The starting design is a nanobody, a single antibody domain that usually grips its target with three loops, CDR1, CDR2 and CDR3. The target is the bacterial sulfur carrier protein ThiS, a small ubiquitin-like protein that carries sulfur for thiamin synthesis. Every structure and every statement about binding here comes from computation; nothing has been measured.

Target (ThiS): MPTLVLNGEPHPFTPGTTVGALVASLGLDPRQVAVERNREIVPRATYDQTELVDGDRLEVVTFVGGG

Starting design: QVQLQESGGGLVQAGGSLRLSCAASGGASRLSALAWFRQAPGKAREFAAGIDWIDEIIDYEDSVKGRFTISRDNAKNTMYLQMNSLKPEDTAVYYCAARDIRGDGIPTDPDDVDYWGKGTQVTVSS

Co-folded model of the target and the binder:
């Protein structure tokens, strides 16, 4: 089973899974997060076309609201 | 620590061009947006142009539209500002500004900027 590193932790995934599907599986709203894949920002418009690859390193970051 | 280094400033005659660069460094560079601000003598520091990678938005202050073009290299660590058709009123210190990935959108208000550069002087002679 392919595996990525999500926020520093191993995360197995089903082949064909996209960044958008991953964000949804974490229970997160794609409008409220940023995703960095292999040290590159993933544009939000491309979430559903960006397929995860074995060995990808992802950082999913929730936006911090103003005080 | 994120560090922003501007370069490319200088003296140019009206109608001329300059290209500013802002290089980001300092470890985990998790920046979601970069912007250029400028501060003319005796005036507040004001937004000029910015770029956001998350939503792929570019924004310009009205007085620079059509003359300035913001861009970024593929390594996403360097932002450029191509300044054409320069006017004496473009004279200012130009600051690179950045937003941490946890922030949303181009920082058009100075209070929304997470990291500032040292600034580079642009002087446009008539």
């Amino acid at each position: 089973m392919p595996t990525l590193v999500l926020n520093g932790e191993p995360h197995p995934f089903t082949p064909g899974t996209t960044v958008g599907a991953l964000v949804a599986s974490l229970g997160l709203d794609p409008r409220q997060v940023a995703v960095e894949r292999n040290r590159e920002i993933v544009p939000r418009a491309t979430y559903d076309q960006t397929e995860l690859v074995d060995g990808d390193r992802l950082e999913v970051v929730t936006f911090v609201g103003g005080g | 620590q994120v560090q922003l280094q501007e370069s490319g400033g200088g003296l140019v005659q009206a109608g001329g061009s300059l290209r500013l660069s802002c290089a980001a460094s300092g470890g985990a560079s998790r920046l979601s947006a970069l912007a250029w601000f400028r501060q003319a003598p005796g005036k507040a520091r004001e937004f000029a142009a910015g770029i956001d990678w998350i939503d792929e938005i570019i924004d310009y202050e009205d007085s620079v539209k059509g003359r300035f073009t913001i861009s970024r290299d593929n390594a996403k660590n360097t932002m450029y500002l191509q300044m054409n058709s320069l006017k004496p009123e473009d004279t200012a210190v130009y600051y690179c500004a950045a937003r941490d990935i946890r922030g949303d959108g181009i920082p058009t208000d100075p209070d929304d900027v997470d990291y500032w550069g040292k600034g580079t002087q642009v002087t446009v002679s008539s």

Numbering runs straight along each chain, so it differs from the usual antibody schemes. The starting nanobody has no reliable placement on ThiS: the model does not settle where it sits, so no contact can be trusted yet. Each step below tries one or more replacements on the best design so far.

Step 1: position 104

What happens if Asp104, an acidic residue in CDR3, becomes the rigid, uncharged proline (D104P)?

Prediction: computed binding stays level, and the best design so far is unchanged. Neither version is placed reliably on the target, so the model offers no contacts to explain the result.

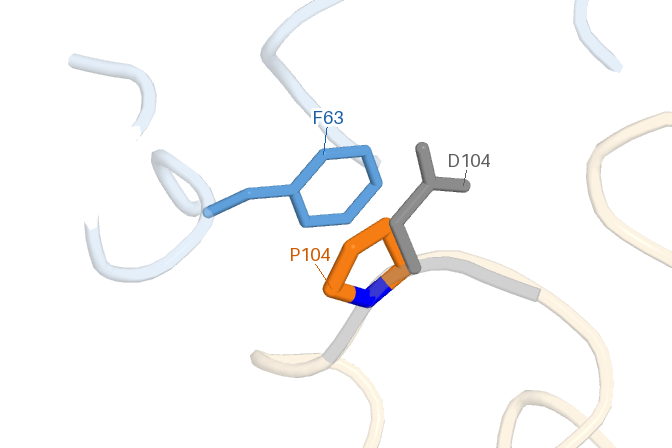
Close-up of D104P, with the old side chain in gray, the new one in orange and target residue Phe63 in blue. Here and below, any dashes link polar atoms that lie close in one sampled model; the text goes by what most predictions agree on, which may be fewer bonds.

Step 2: position 29

Ser29 is a small polar residue in CDR1. What does a long, positively charged lysine do there (S29K)?

Prediction: no real change in computed binding, so the serine stays. The placement is again uncertain before and after, and the added charge has no dependable partner that could be named.

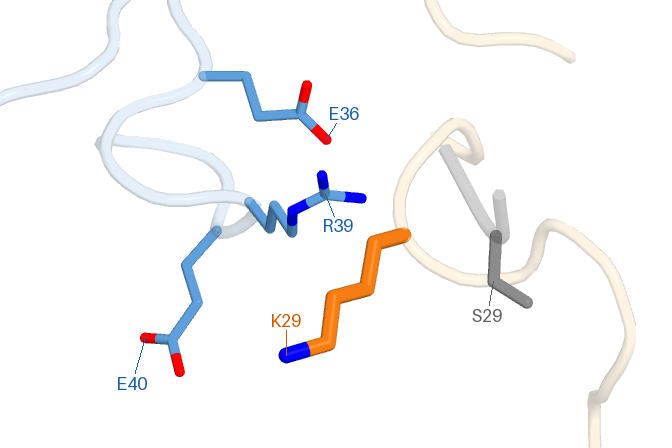
Close-up of S29K, with the old binder laid onto the new pose and target residues Glu36, Arg39 and Glu40 drawn.

Step 3: position 30

Next door in CDR1, how does the design respond when Arg30 gives up its positive charge for the aromatic ring of tyrosine (R30Y)?

Prediction: computed binding goes down, and Arg30 is kept. With no trustworthy pose for either version, the contacts do not say why.

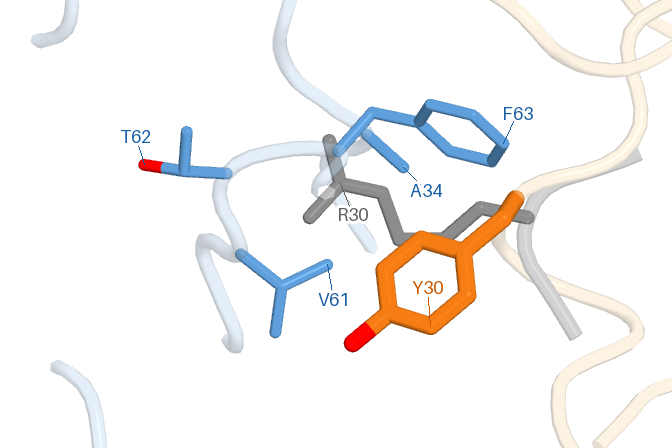
Close-up of R30Y, with the old binder laid onto the new pose and target residues Ala34, Val61, Thr62 and Phe63 drawn.

Step 4: position 29 again

Lysine put a positive charge at position 29. What does a negative one do (S29D)?

Prediction: down goes computed binding, and the serine remains. Aspartate does worse here than lysine did, but neither the old nor the new pose is firm enough to supply a reason.

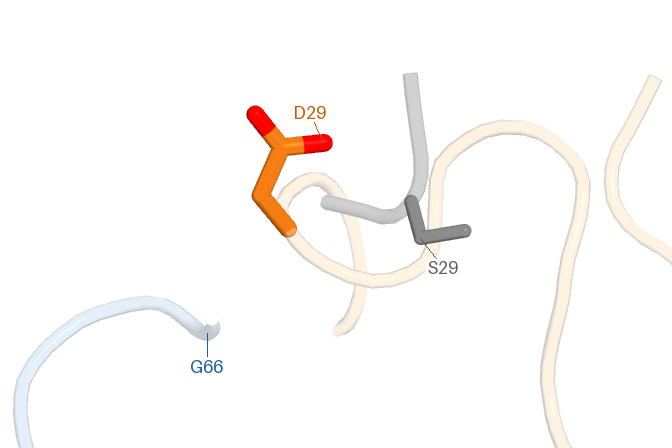
Close-up of S29D, with the old binder laid onto the new pose and target residue Gly66 drawn.

Step 5: position 103

Gly103, in CDR3, has no side chain. What if it gains the large aromatic one of tyrosine (G103Y)?

Prediction: computed binding goes up, and this becomes the best design so far. Where glycine had no dependable contact, Tyr103 now rests against the target's Val64. A likely reason is that the broad ring gives the loop a greasy surface to set against valine.

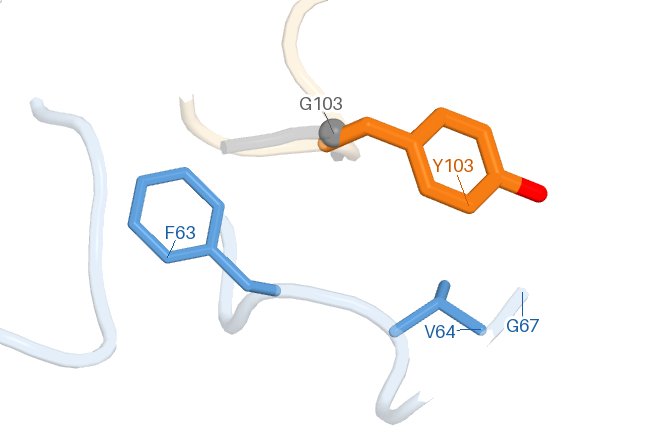
Close-up of G103Y, with target residues Phe63, Val64 and Gly67 drawn.

Step 6: position 54

Ile54 is a greasy residue in CDR2. Does leucine, equal in size but branched at a different point, serve as well (I54L)?

Prediction: computed binding goes down, so isoleucine stays. Ile54 lies against the target's Ala34, Arg44 and Phe63, and its backbone shares a hydrogen bond with the backbone of Arg44. With Leu54 the placement is no longer reliable. Since size and greasiness match, shape is the probable culprit.

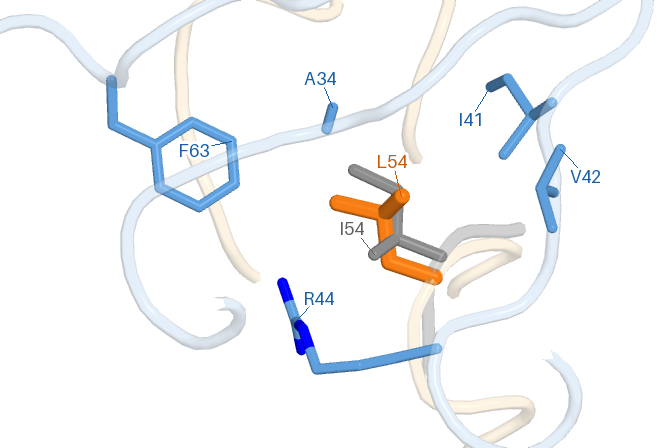
Close-up of I54L, with target residues Ala34, Ile41, Val42, Arg44 and Phe63 drawn.

Step 7: positions 29 and 103

Two replacements arrive together, S29R + Y103E: a positive charge in CDR1 and a negative one in place of the CDR3 ring. How do they fare?

Prediction: the pair sends computed binding down, and neither is carried forward. Ser29 had a hydrogen bond to the target's Glu36, and Tyr103 had its contact with Val64; neither is dependable afterwards. A charged glutamate is probably a poor match for greasy Val64, though the pair cannot be split to prove it.

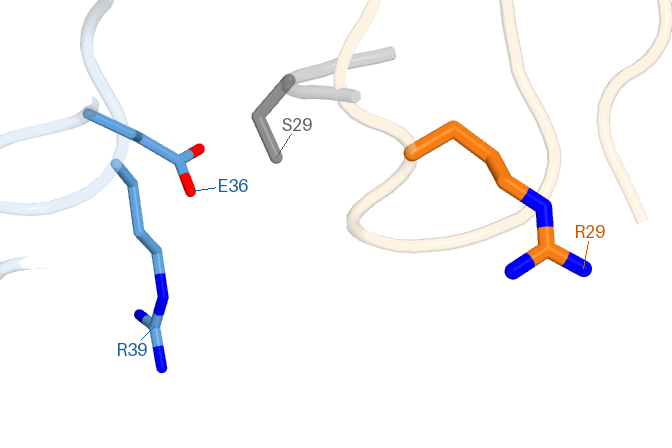
Close-up of S29R, with the variant laid onto the earlier design's pose and target residues Glu36 and Arg39 drawn.

Step 8: position 55

Asp55 is an acidic residue in CDR2. Can the uncharged, flexible methionine replace it (D55M)?

Prediction: computed binding goes down by a wide margin, and Asp55 stays. It forms a salt bridge with the target's Arg44, which methionine cannot do. Losing that pairing of opposite charges is the likely cause, and the reliable placement goes with it.

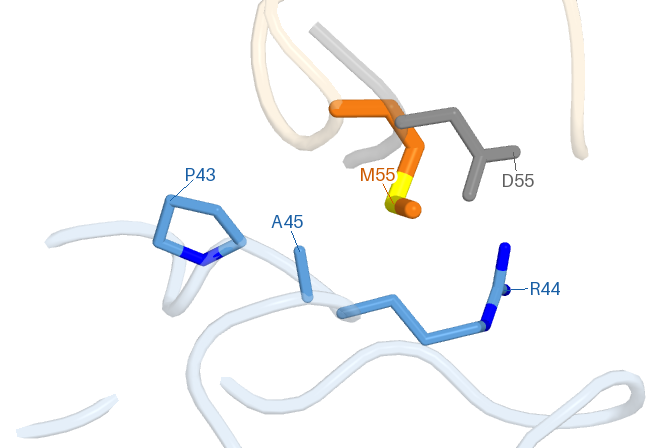
Close-up of D55M, with the variant laid onto the earlier design's pose and target residues Pro43, Arg44 and Ala45 drawn.

Step 9: positions 32 and 104

The proline from the first step returns, now beside Tyr103 and joined by a change in CDR1: S32G + D104P. What does the pair do?

Prediction: computed binding goes up, and both replacements join the best design so far. Position 32 has no steady contact before or after, and position 104 lies against the target's Phe63 either way. Several contacts even vanish: Ser29 with Glu36, Ile54 with Arg44's side chain, Ile101 with Ile41. The contacts therefore don't explain the gain. A stiffer CDR3 is one possibility, but the two changes are not separated.

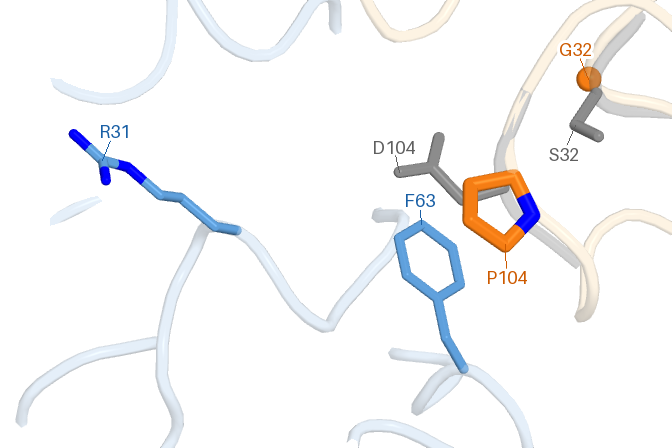
Close-up of S32G + D104P, with target residues Arg31 and Phe63 drawn.

Step 10: position 54 again

Valine keeps isoleucine's branching but is one carbon shorter. Is that enough at position 54 (I54V)?

Prediction: computed binding goes down, and Ile54 remains. Valine keeps both the contact with the target's Ala34 and the backbone hydrogen bond with Arg44, so the list of contacts shows no loss. The missing carbon may simply fill the space less well.

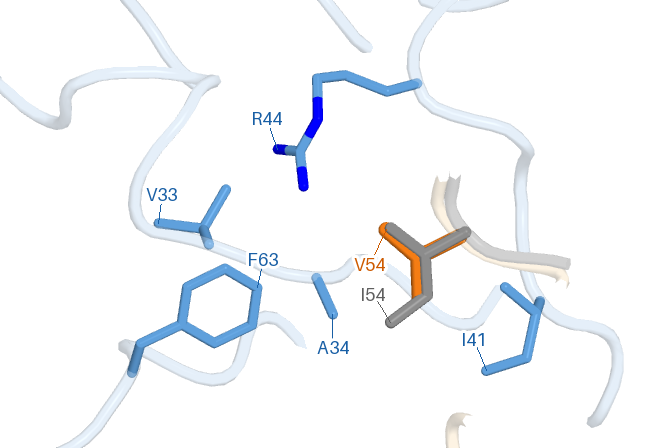
Close-up of I54V, with target residues Val33, Ala34, Ile41, Arg44 and Phe63 drawn.

Step 11: positions 54 and 103

How does the design take leucine in CDR2 together with a small, polar threonine in CDR3 (I54L + Y103T)?

Prediction: computed binding goes far down, and both originals stay. The contacts of Ile54 with Ala34 and Arg44, and of Tyr103 with Val64, are all lost from any reliable pose. Leucine alone cost less in its earlier test, which hints that losing the ring also hurts, although the background design has changed since.

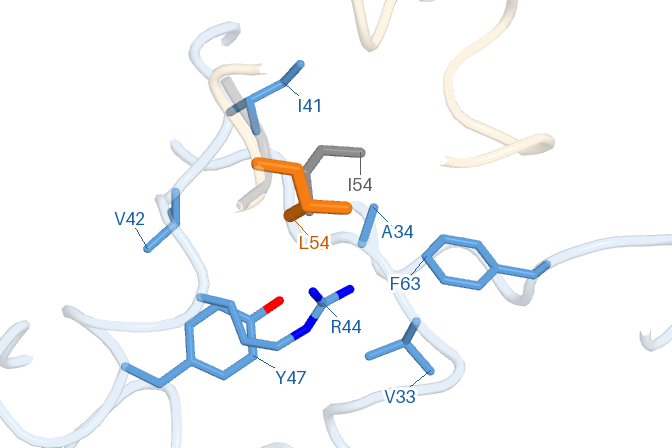
Close-up of I54L, with target residues Val33, Ala34, Ile41, Val42, Arg44, Tyr47 and Phe63 drawn.

Step 12: positions 101 and 102

In CDR3, greasy Ile101 becomes polar glutamine while Arg102 becomes lysine, which keeps the positive charge (I101Q + R102K). What follows?

Prediction: a large drop in computed binding, with neither replacement kept. Ile101 sat against the target's Ala34; Arg102 lay along Val64 and shared a backbone-to-backbone hydrogen bond with it. No dependable pose survives. Polar glutamine is probably ill suited to this greasy surface, but lysine's share is unknown.

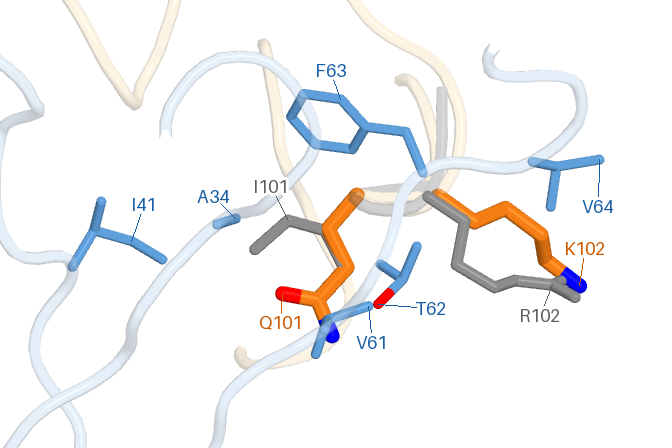
Close-up of I101Q + R102K, with the variant laid onto the earlier design's pose and target residues Ala34, Ile41, Val61, Thr62, Phe63 and Val64 drawn.

Step 13: position 104 again

Pro104 is now in the best design so far. Would leucine, greasy too but far more flexible, do its job (P104L)?

Prediction: computed binding goes down, and the proline stays. Leu104 still touches the target's Phe63, and Ile101 even gains a contact with Ile41, so contacts alone don't account for the loss. Proline's rigidity may be what is missed.

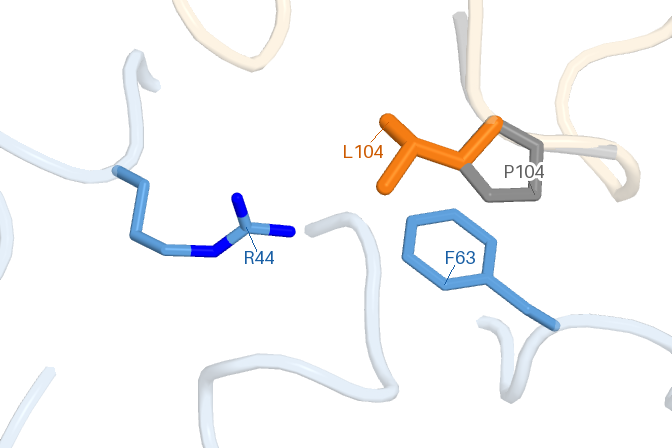
Close-up of P104L, with target residues Arg44 and Phe63 drawn.

Step 14: position 56

Glu56 is an acidic residue in CDR2. What if it becomes histidine, a ring that is mostly uncharged at neutral pH (E56H)?

Prediction: computed binding goes far down, and Glu56 is kept. Its side chain rests against the target's Pro43, and with histidine the placement is no longer dependable. The lost negative charge may matter, since Pro43's neighbour is the positively charged Arg44.

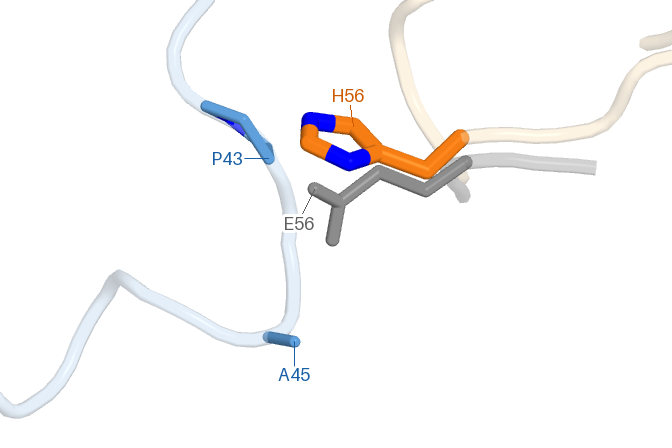
Close-up of E56H, with target residues Pro43 and Ala45 drawn.

Step 15: positions 56 and 103

Could greasy side chains at both places do better, with isoleucine in CDR2 and valine in CDR3 (E56I + Y103V)?

Prediction: far down again for computed binding, and neither is adopted. Ile56 keeps the contact with Pro43, but Val103 only grazes the target's Val64. New contacts from Ile101 to Ile41 and from Arg102 to Val61 don't make up for it. Valine is probably too small to replace the tyrosine ring, though the loss of Glu56's charge may count as well.

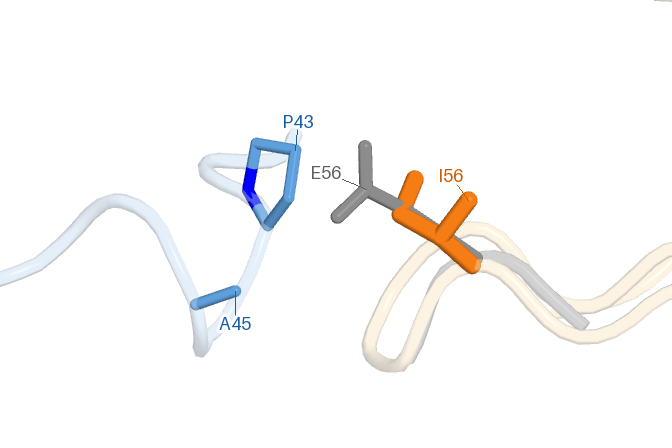
Close-up of E56I, with target residues Pro43 and Ala45 drawn.

Step 16: position 53

Trp53 carries the largest aromatic side chain, in CDR2. What does the smaller ring of phenylalanine do instead (W53F)?

Prediction: computed binding goes up, and Phe53 enters the best design so far. Both rings lie against the target's Ile41, but with phenylalanine Ile101 reaches Ile41 too. The smaller ring perhaps leaves room for that second contact.

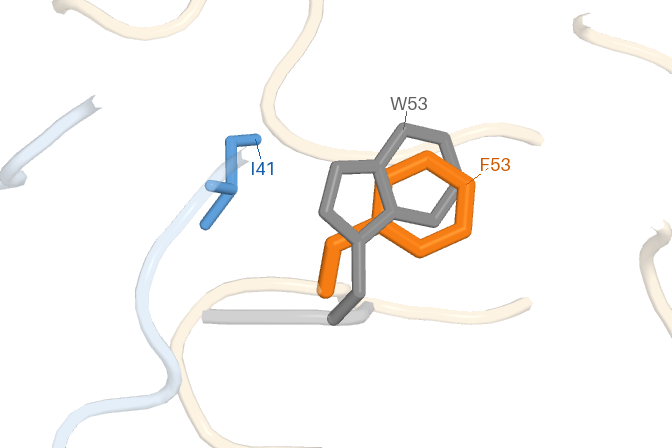
Close-up of W53F, with target residue Ile41 drawn.

Step 17: positions 54 and 103 once more

What becomes of the design with polar threonine in CDR2 and charged arginine in CDR3 (I54T + Y103R)?

Prediction: computed binding goes far down, and both are dropped. Ile54 had been touching Ala34 and Phe63 and sharing its backbone hydrogen bond with Arg44, while Tyr103 covered Val64. None of this remains in a reliable pose. Both newcomers are more polar than a greasy patch is likely to favor, but their effects can't be told apart.

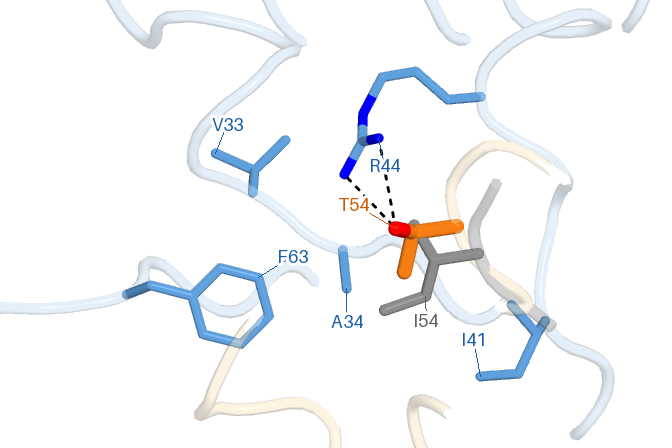
Close-up of I54T, with target residues Val33, Ala34, Ile41, Arg44 and Phe63 drawn.

Step 18: positions 32 and 103

Gly32 gains an acidic side chain while Tyr103 takes on the bigger tryptophan ring (G32E + Y103W). How does this pair do?

Prediction: computed binding goes far down, and the best design so far keeps Gly32 and Tyr103. Gly32 had only a faint contact with the target's Ile41, and Tyr103 its usual one with Val64; afterwards the placement is unreliable. A charge beside greasy Ile41 is a plausible problem, but the larger ring could be at fault instead.

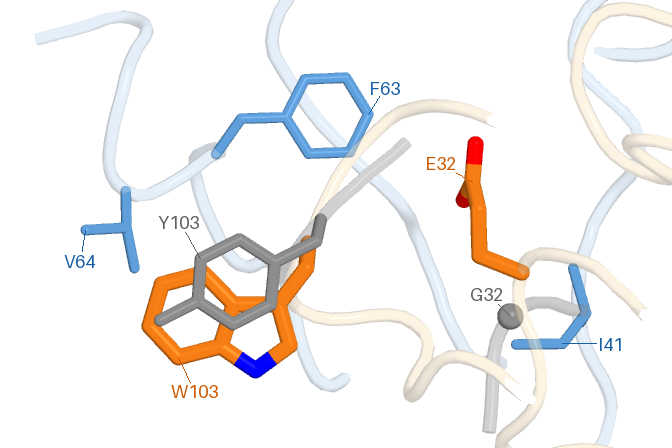
Close-up of G32E + Y103W, with target residues Ile41, Phe63 and Val64 drawn.

Step 19: positions 29 and 101

Ser29 is trimmed to glycine in CDR1, and Ile101 becomes the longer, more flexible methionine in CDR3 (S29G + I101M). What is the result?

Prediction: computed binding goes up, and both replacements are carried forward. Ser29's hydrogen bond to Glu36 is gone, leaving Gly29 with faint contacts to Glu36, Arg39 and Ile41. Met101 keeps Ile101's contacts with Ala34, Ile41 and Val61 and adds Val35 and Glu36. Methionine's extra reach is the likelier source of the gain, though glycine's part is untested.

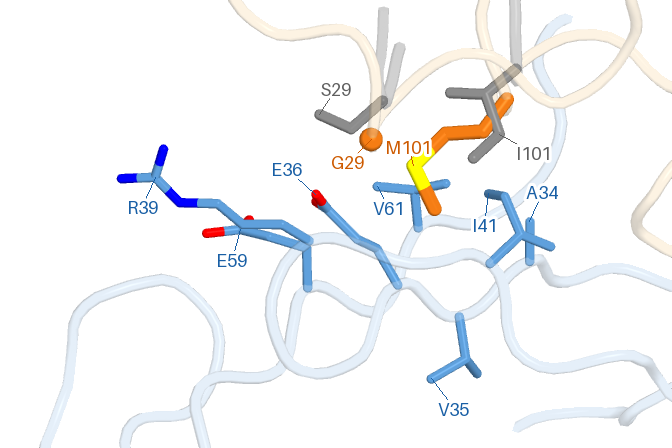
Close-up of S29G + I101M, with target residues Ala34, Val35, Glu36, Arg39, Ile41, Glu59 and Val61 drawn.

What this target wants from a binder

The last step gives the best design overall. Its computed binding is far above the start, and its modelled placement is now a confident one.

Final design: QVQLQESGGGLVQAGGSLRLSCAASGGAGRLGALAWFRQAPGKAREFAAGIDFIDEIIDYEDSVKGRFTISRDNAKNTMYLQMNSLKPEDTAVYYCAARDMRYPGIPTDPDDVDYWGKGTQVTVSS

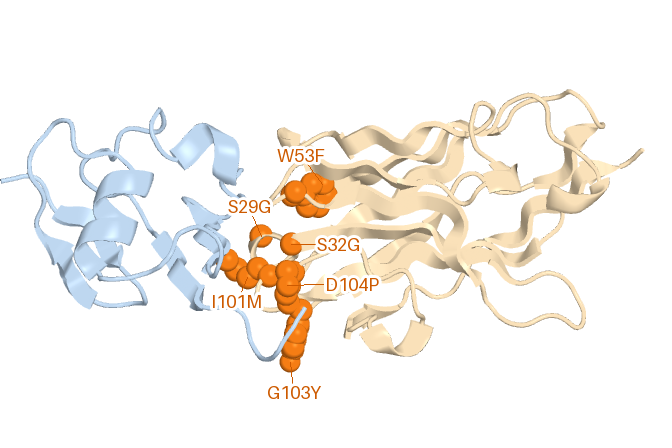
The whole final complex, with the target in pale blue, the binder in pale orange and the side chains that differ from the start as orange spheres.

The predictions favor a binder that covers a greasy patch of ThiS, around Ala34, Ile41, Val61, Phe63 and Val64, and also answers the positive charge of Arg44 at its edge.

In CDR2, position 55 needs an acid: Asp55 pairs with Arg44, and methionine costs a great deal. Position 54 favors isoleucine exactly; leucine and valine each lower computed binding on their own. Position 56 favors glutamate against Pro43. Histidine fails badly there, and isoleucine does too, though only tested alongside a change at 103. At position 53, phenylalanine does better than tryptophan against Ile41.

In CDR3, position 103 wants tyrosine over Val64. Glutamate, threonine, valine, arginine and tryptophan all accompany losses, but always with a second replacement, so the case against each is suggestive only. Position 101 calls for a long, greasy side chain: methionine appears in a gain and glutamine in a large loss, both in pairs. Arg102 meets Val61 and Val64 and is best left alone, as its only replacement, lysine, came with that glutamine. Position 104 suits proline near Phe63 once Tyr103 is present; leucine is worse.

CDR1 matters less clearly. Glycine at 29 and 32 appears in designs that improve, never tested alone. Aspartate at 29 and tyrosine at 30 lower computed binding, but without a reliable pose to explain it.

What to avoid, then, is polar or charged side chains facing the greasy patch, the loss of the acids near Arg44, and the assumption that a similar side chain, or even an unchanged set of contacts, will keep computed binding where it was.